Tuning a nanobody against a bacterial transcriptional regulator

The target was a transcriptional regulator from Pseudomonadota, or possibly one domain of it: MKHYWDSLTQQERSHLAKRVGSSAGYLRLVFTGHKKAGFTLAQKLEEETAGAVTRSELRPDIYPGADSIRPAS

The starting nanobody, numbered sequentially along its chain, was: QLQLVESGGGLVQPGGSLRLSCEASGFTDGISGMYWYRQAPGKQRELVAFITEILVPHYADSVKGRFTISRDNAKNTVYLQMNSLRPEDTAIYYCVTLVLYDDDTEIYWGKGTPVTVSS

All structures and effects on binding described here were computed by a prediction model, not measured in a laboratory.

The first trial changed the nanobody's Asp103 to Tyr and Asp104 to Gln, in CDR3. The aspartates had formed salt bridges with the target's Lys18 and Arg19, respectively. The pair of mutations was expected to reduce affinity greatly, so the starting design remained the reference, the best design so far. The model could not place the variant reliably, plausibly because the basic patch had lost both acidic partners.

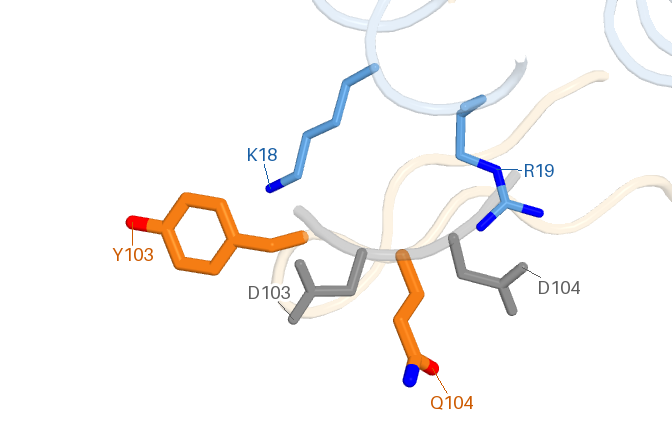
Asp103 to Tyr and Asp104 to Gln, overlaid on the reference pose, with old side chains in gray, new ones in orange, and the target's Lys18 and Arg19 in blue. Here and below, any dashes link polar atoms that lie close in one sampled model; only those that persist from model to model count as bonds in the text.

Trial 2 changed His58 to Ile in CDR2. The histidine had rested against the target's His3 and Tyr4 and hydrogen-bonded to its Ser7. By the model, this variant was far less likely to bind. No dependable complex emerged, suggesting that a branched aliphatic group was a poor substitute for a flat ring.

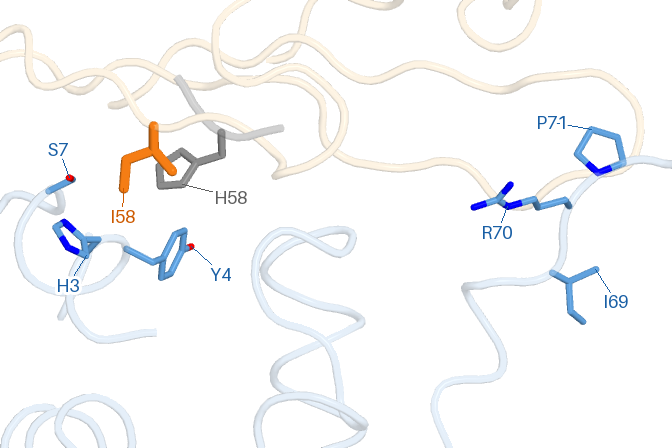
His58 to Ile, with the target's His3, Tyr4, Ser7 and Ile69 to Pro71.

Trial 3 combined His58 to Phe, at that same site, with Asp104 to Met, replacing the partner of the target's Arg19. Together they were expected to enhance affinity, and the variant became the reference. Phe58 lay against the target's His3, Tyr4 and Ser7, while Met104 kept a backbone hydrogen bond to its His15. The salt bridge was gone, as were the hydrogen bonds from binder positions 58 and 52 to the target's Ser7. Aromatic packing may have outweighed those losses, though neither mutation was tested alone.

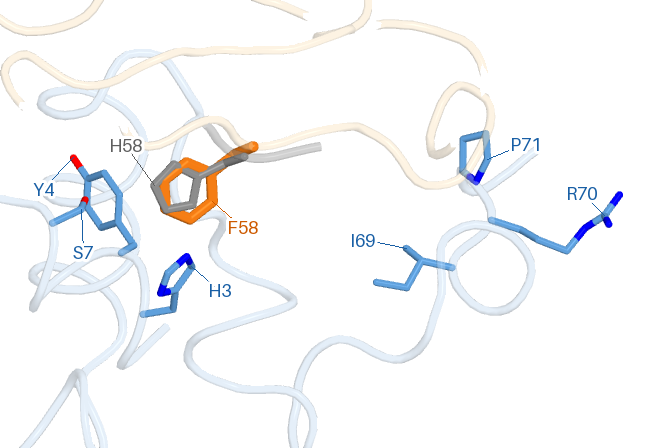
His58 to Phe, with the target's His3, Tyr4, Ser7 and Ile69 to Pro71.

In trial 4, Tyr101 went to Thr and Met104 to Trp. Both CDR3 residues had held the target's His15 through backbone hydrogen bonds. The model judged the variant less likely to bind, and it was dropped. Both bonds survived, so the contacts did not explain the decline.

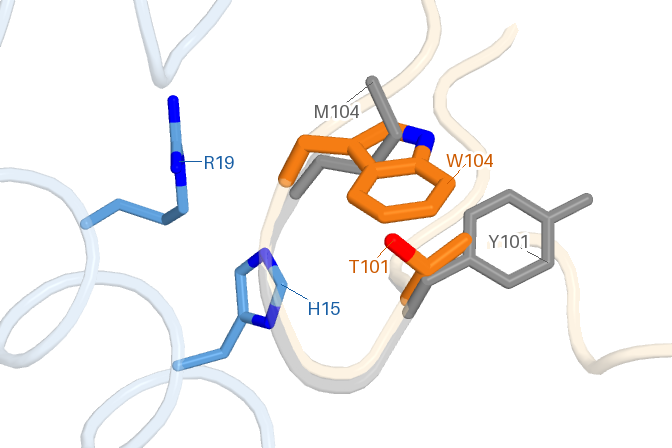
Tyr101 to Thr and Met104 to Trp, near the target's His15 and Arg19.

Trial 5 changed Ile54 to Arg in CDR2 and returned Met104 to Asp. Ile54 had touched the target's Ser7, and the Met104 backbone its His15. Affinity was expected to rise, making this the new reference. Arg54 hydrogen-bonded to the backbone of the target's Leu8 and leaned on its Thr9, despite the nearby positive charge of its Arg13. Asp104 regained the salt bridge to the target's Arg19, and the binder's Leu98 regained contact with the target's Thr49. Either mutation, or both, could have supplied the gain.

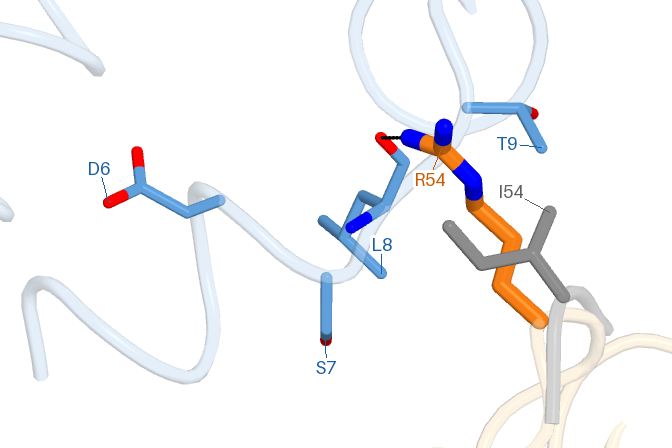
Ile54 to Arg, beside the target's Asp6, Ser7, Leu8 and Thr9.

Trial 6 changed Glu53 to Thr in CDR2, where the glutamate had sat near another negative charge, the target's Glu12. Predicted affinity was essentially unchanged, and the reference kept Glu53. Thr53 hydrogen-bonded to that target glutamate, but the binder's Asp103 lost its salt bridge to the target's Lys18, perhaps cancelling the benefit.

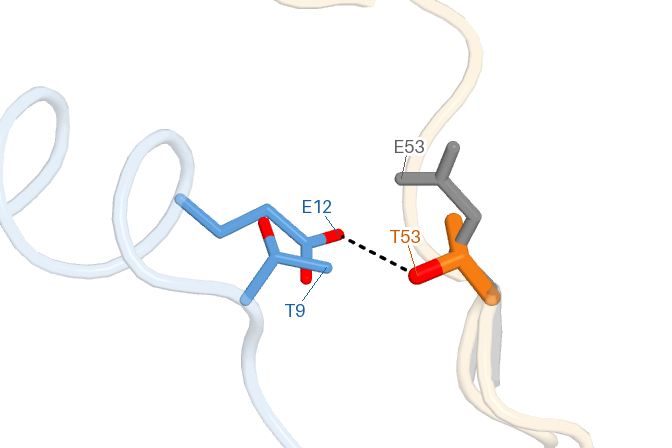
Glu53 to Thr, with the target's Thr9 and Glu12.

Trial 7 paired Pro57 to Ile with Phe58 to Arg. Pro57 had shared a backbone hydrogen bond with the target's Ala72, and Phe58 by now nestled among the target's His3, Tyr4, Ser7, Ile69, Arg70 and Pro71. Binding became far less likely, by the model, which found no convincing arrangement. Losing the ring, adding a charge near the target's Arg70 or giving up proline's rigidity could each have contributed.

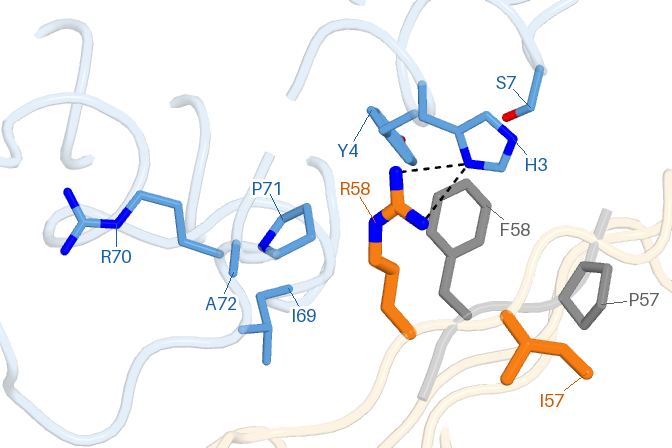
Pro57 to Ile and Phe58 to Arg, with the target's His3, Tyr4, Ser7 and Ile69 to Ala72.

Trial 8 changed Tyr35 to Phe in CDR1 and Thr52 to Ala in CDR2. Tyr35 had hydrogen-bonded to the backbone of the target's Thr49 and touched its Ala50, while Thr52 had met its Ser7. A large drop in affinity was expected. The variant's position was uncertain, and because each mutation removed a hydroxyl, either loss might have mattered.

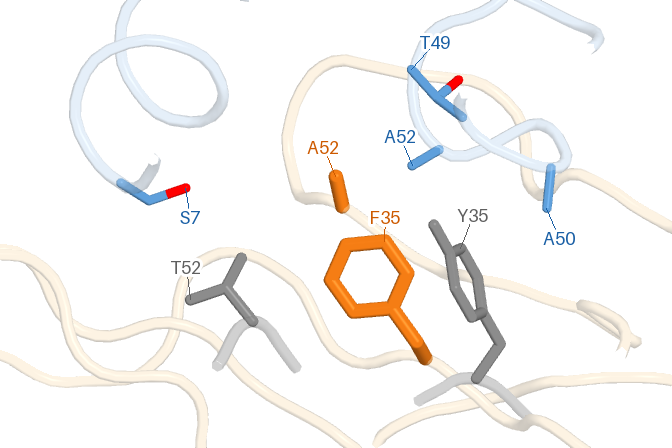
Tyr35 to Phe and Thr52 to Ala, with the target's Ser7, Thr49, Ala50 and Ala52.

In trial 9, Phe50 went to Val in CDR2 and Thr105 to Asn in CDR3. Phe50 had pressed against the target's Tyr4, Ala52 and Ile69, and Thr105 had hydrogen-bonded to its His15 and Glu48. The model rated this variant much less likely to bind and could not settle its placement. Valine may have left a gap, or asparagine may have held its polar groups at unsuitable distances.

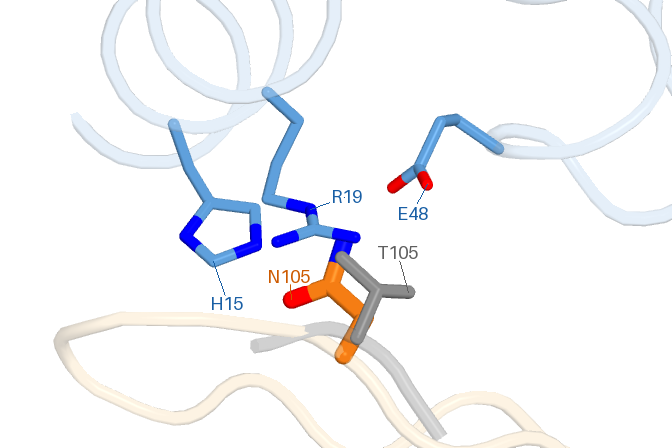
Thr105 to Asn, overlaid on the reference pose, with the target's His15, Arg19 and Glu48.

Trial 10 changed Arg54 to Asn and Phe58 to Thr. Arg54 had engaged the target's Leu8 and Thr9, while Phe58 had bridged segments near both ends of the target chain. The mutations were expected to reduce affinity and were not kept. Asn54 bonded instead to the backbone of the target's Ser7, and Thr58 reached only its Ile69 and Arg70. The smaller footprint at position 58 was a plausible cause, though Asn54 may have shared responsibility.

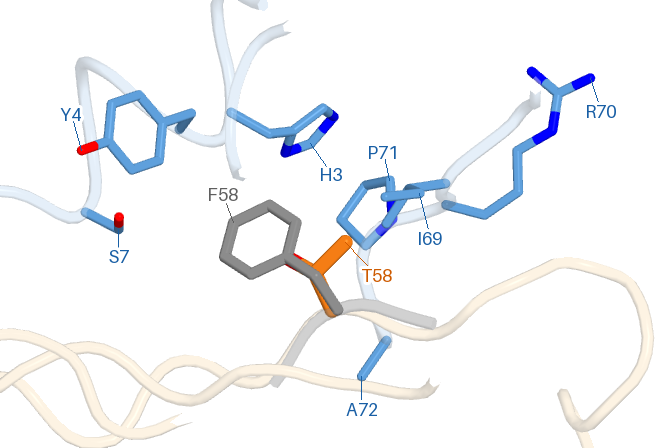
Phe58 to Thr, with the target's His3, Tyr4, Ser7 and Ile69 to Ala72.

Trial 11 made two CDR1 mutations, Ser32 to Tyr and Tyr35 to Met. Ser32 had hydrogen-bonded to the target's Glu12, and Tyr35 had held its Thr49 and Ala50. Predicted affinity fell sharply, with no trustworthy complex to inspect. Crowding at position 32 and loss of the hydroxyl-bearing ring at 35 were both possible reasons.

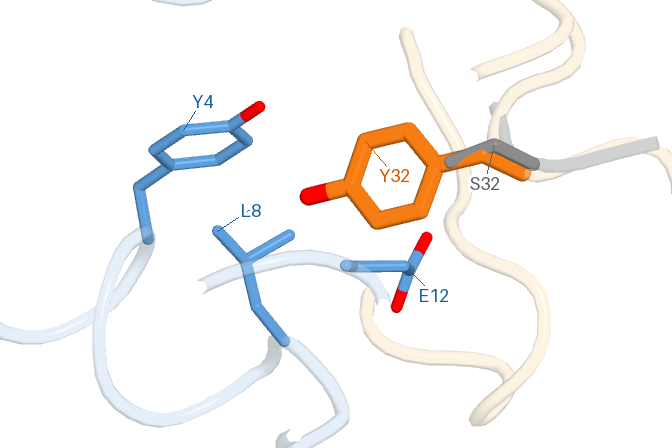
Ser32 to Tyr, overlaid on the reference pose, with the target's Tyr4, Leu8 and Glu12.

Trial 12 changed Ser32 to Asp and Tyr101 to Arg, residues that had bonded to the target's Glu12 and His15, respectively. By the model, binding was far less likely, and the geometry was unresolved. Aspartate may have repelled the target's Glu12, although the arginine's effect could not be separated.

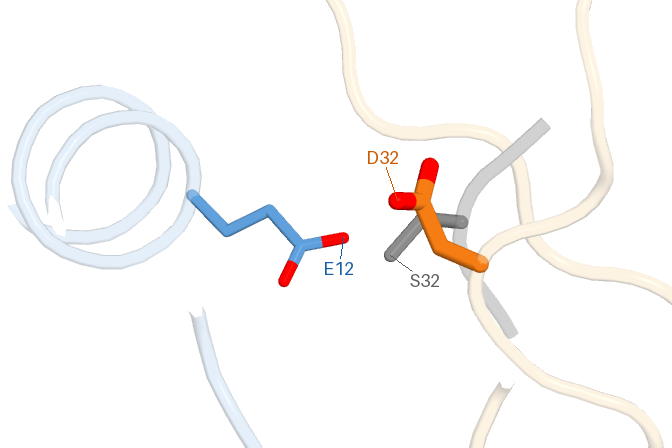
Ser32 to Asp, with the target's Glu12.

Trial 13 changed Asp29 to Glu, at a CDR1 position with no consistent target contact. Affinity was expected to stay about level, and the reference was retained. Glu29 found no lasting partner either, which probably explained the indifference.

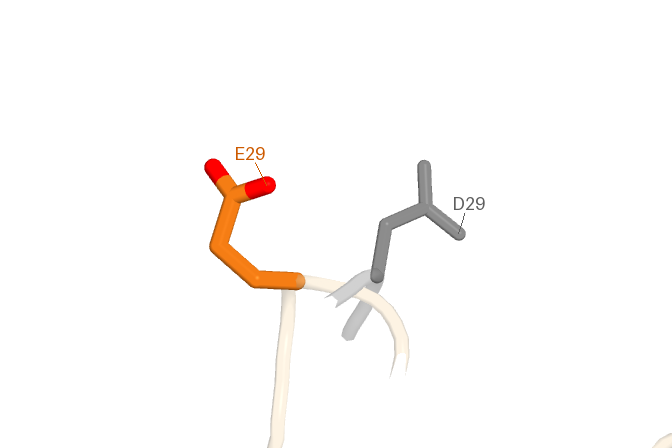
Asp29 to Glu, with no target residue near enough to draw.

Trial 14 changed only Ser32 to Lys, again replacing the hydrogen-bond partner of the target's Glu12. This was expected to reduce affinity severely, and the model could not seat the nanobody reliably. A charge complementary to glutamate was evidently not enough. Together with the tyrosine and aspartate variants, this suggested a site suited to a small, neutral side chain.

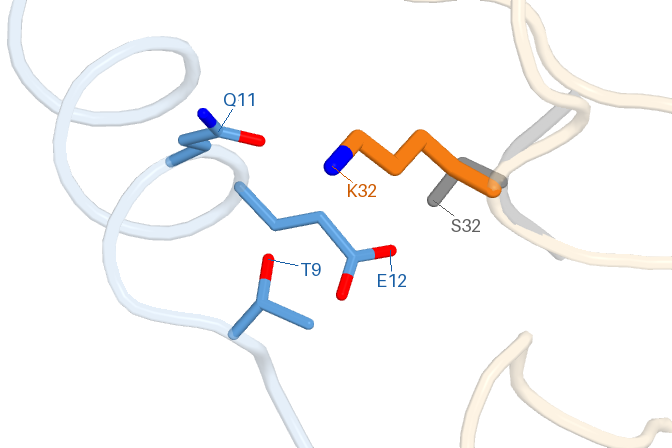
Ser32 to Lys, overlaid on the reference pose, with the target's Thr9, Gln11 and Glu12.

In trial 15, Thr52 went to Val. The threonine had rested against the target's Ser7. The variant was much less likely to bind, by the model, and had no well-defined placement. Valine is nearly threonine's shape, with a methyl replacing the hydroxyl, so polarity probably mattered. The contacts did not show why, since Thr52 made no hydrogen bond to the target in the reference.

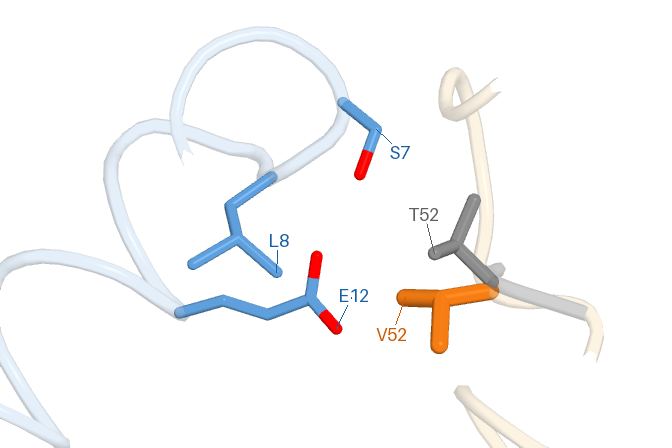
Thr52 to Val, overlaid on the reference pose, with the target's Ser7, Leu8 and Glu12.

Trial 16 combined Arg54 to Gly with Thr105 to Val. Arg54 had contacted the target's Leu8 and Thr9, and Thr105 its His15 and Glu48. A steep loss of affinity was expected, and the predicted complex was unreliable. Neither replacement could form side-chain hydrogen bonds, so either site might have lost its hold.

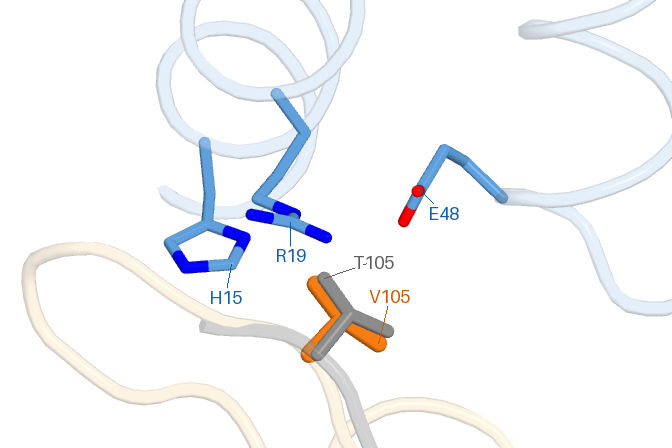
Thr105 to Val, with the target's His15, Arg19 and Glu48.

Trial 17 changed Gly33 to Asn in CDR1, where glycine had made no consistent target contact. The mutation was expected to enhance affinity and was carried forward. Asn33 hydrogen-bonded to the target's Tyr4, which the binder's Thr52 now also touched, while Phe58 lost contact with the target's Ser7. The added side chain probably helped by engaging that tyrosine more fully.

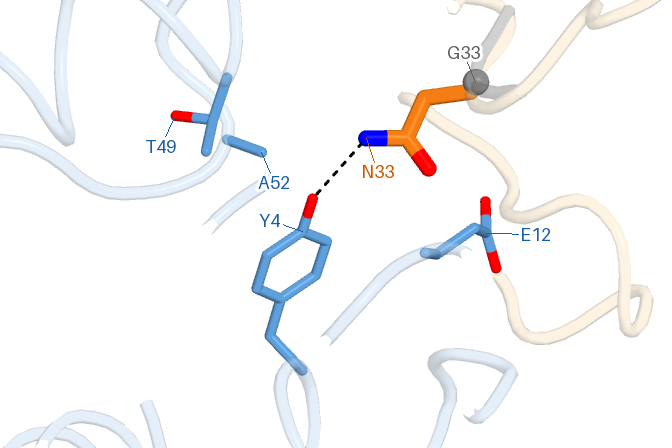
Gly33 to Asn, with the target's Tyr4, Glu12, Thr49 and Ala52.

That variant was the best overall and, by the model, far more likely to bind than the start. It carried Gly33 to Asn, Ile54 to Arg and His58 to Phe: QLQLVESGGGLVQPGGSLRLSCEASGFTDGISNMYWYRQAPGKQRELVAFITERLVPFYADSVKGRFTISRDNAKNTVYLQMNSLRPEDTAIYYCVTLVLYDDDTEIYWGKGTPVTVSS

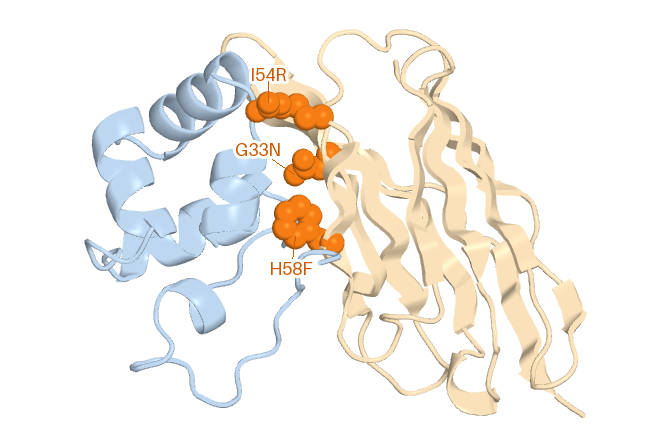
The final complex, with the target in pale blue, the nanobody in pale orange and side chains that differ from the start as orange spheres.

Against this target, the predictions favored aromatic rings at binder positions 50 and 58, lying against the target's Tyr4 and Ile69, with Asn33 adding a hydrogen bond to that tyrosine. Small, neutral hydroxyl side chains suited positions 32 and 52. The best design also reached the target's backbone through Tyr35, Tyr37 and Arg54, and held the target's Arg70 to Ala72 stretch through Pro57, Tyr59, Asp61 and Lys64. In CDR3, it set acidic Asp103 and Asp104 against the target's Lys18 and Arg19, with Thr105 bonding to the target's His15 and Glu48.

The predictions argued most directly against Lys at 32, Val at 52 and Ile at 58, each tested alone. Paired mutations gave less specific warnings against replacing Tyr35 or Thr105, shrinking Phe50 or Arg54, and removing the acids at 103 and 104 together.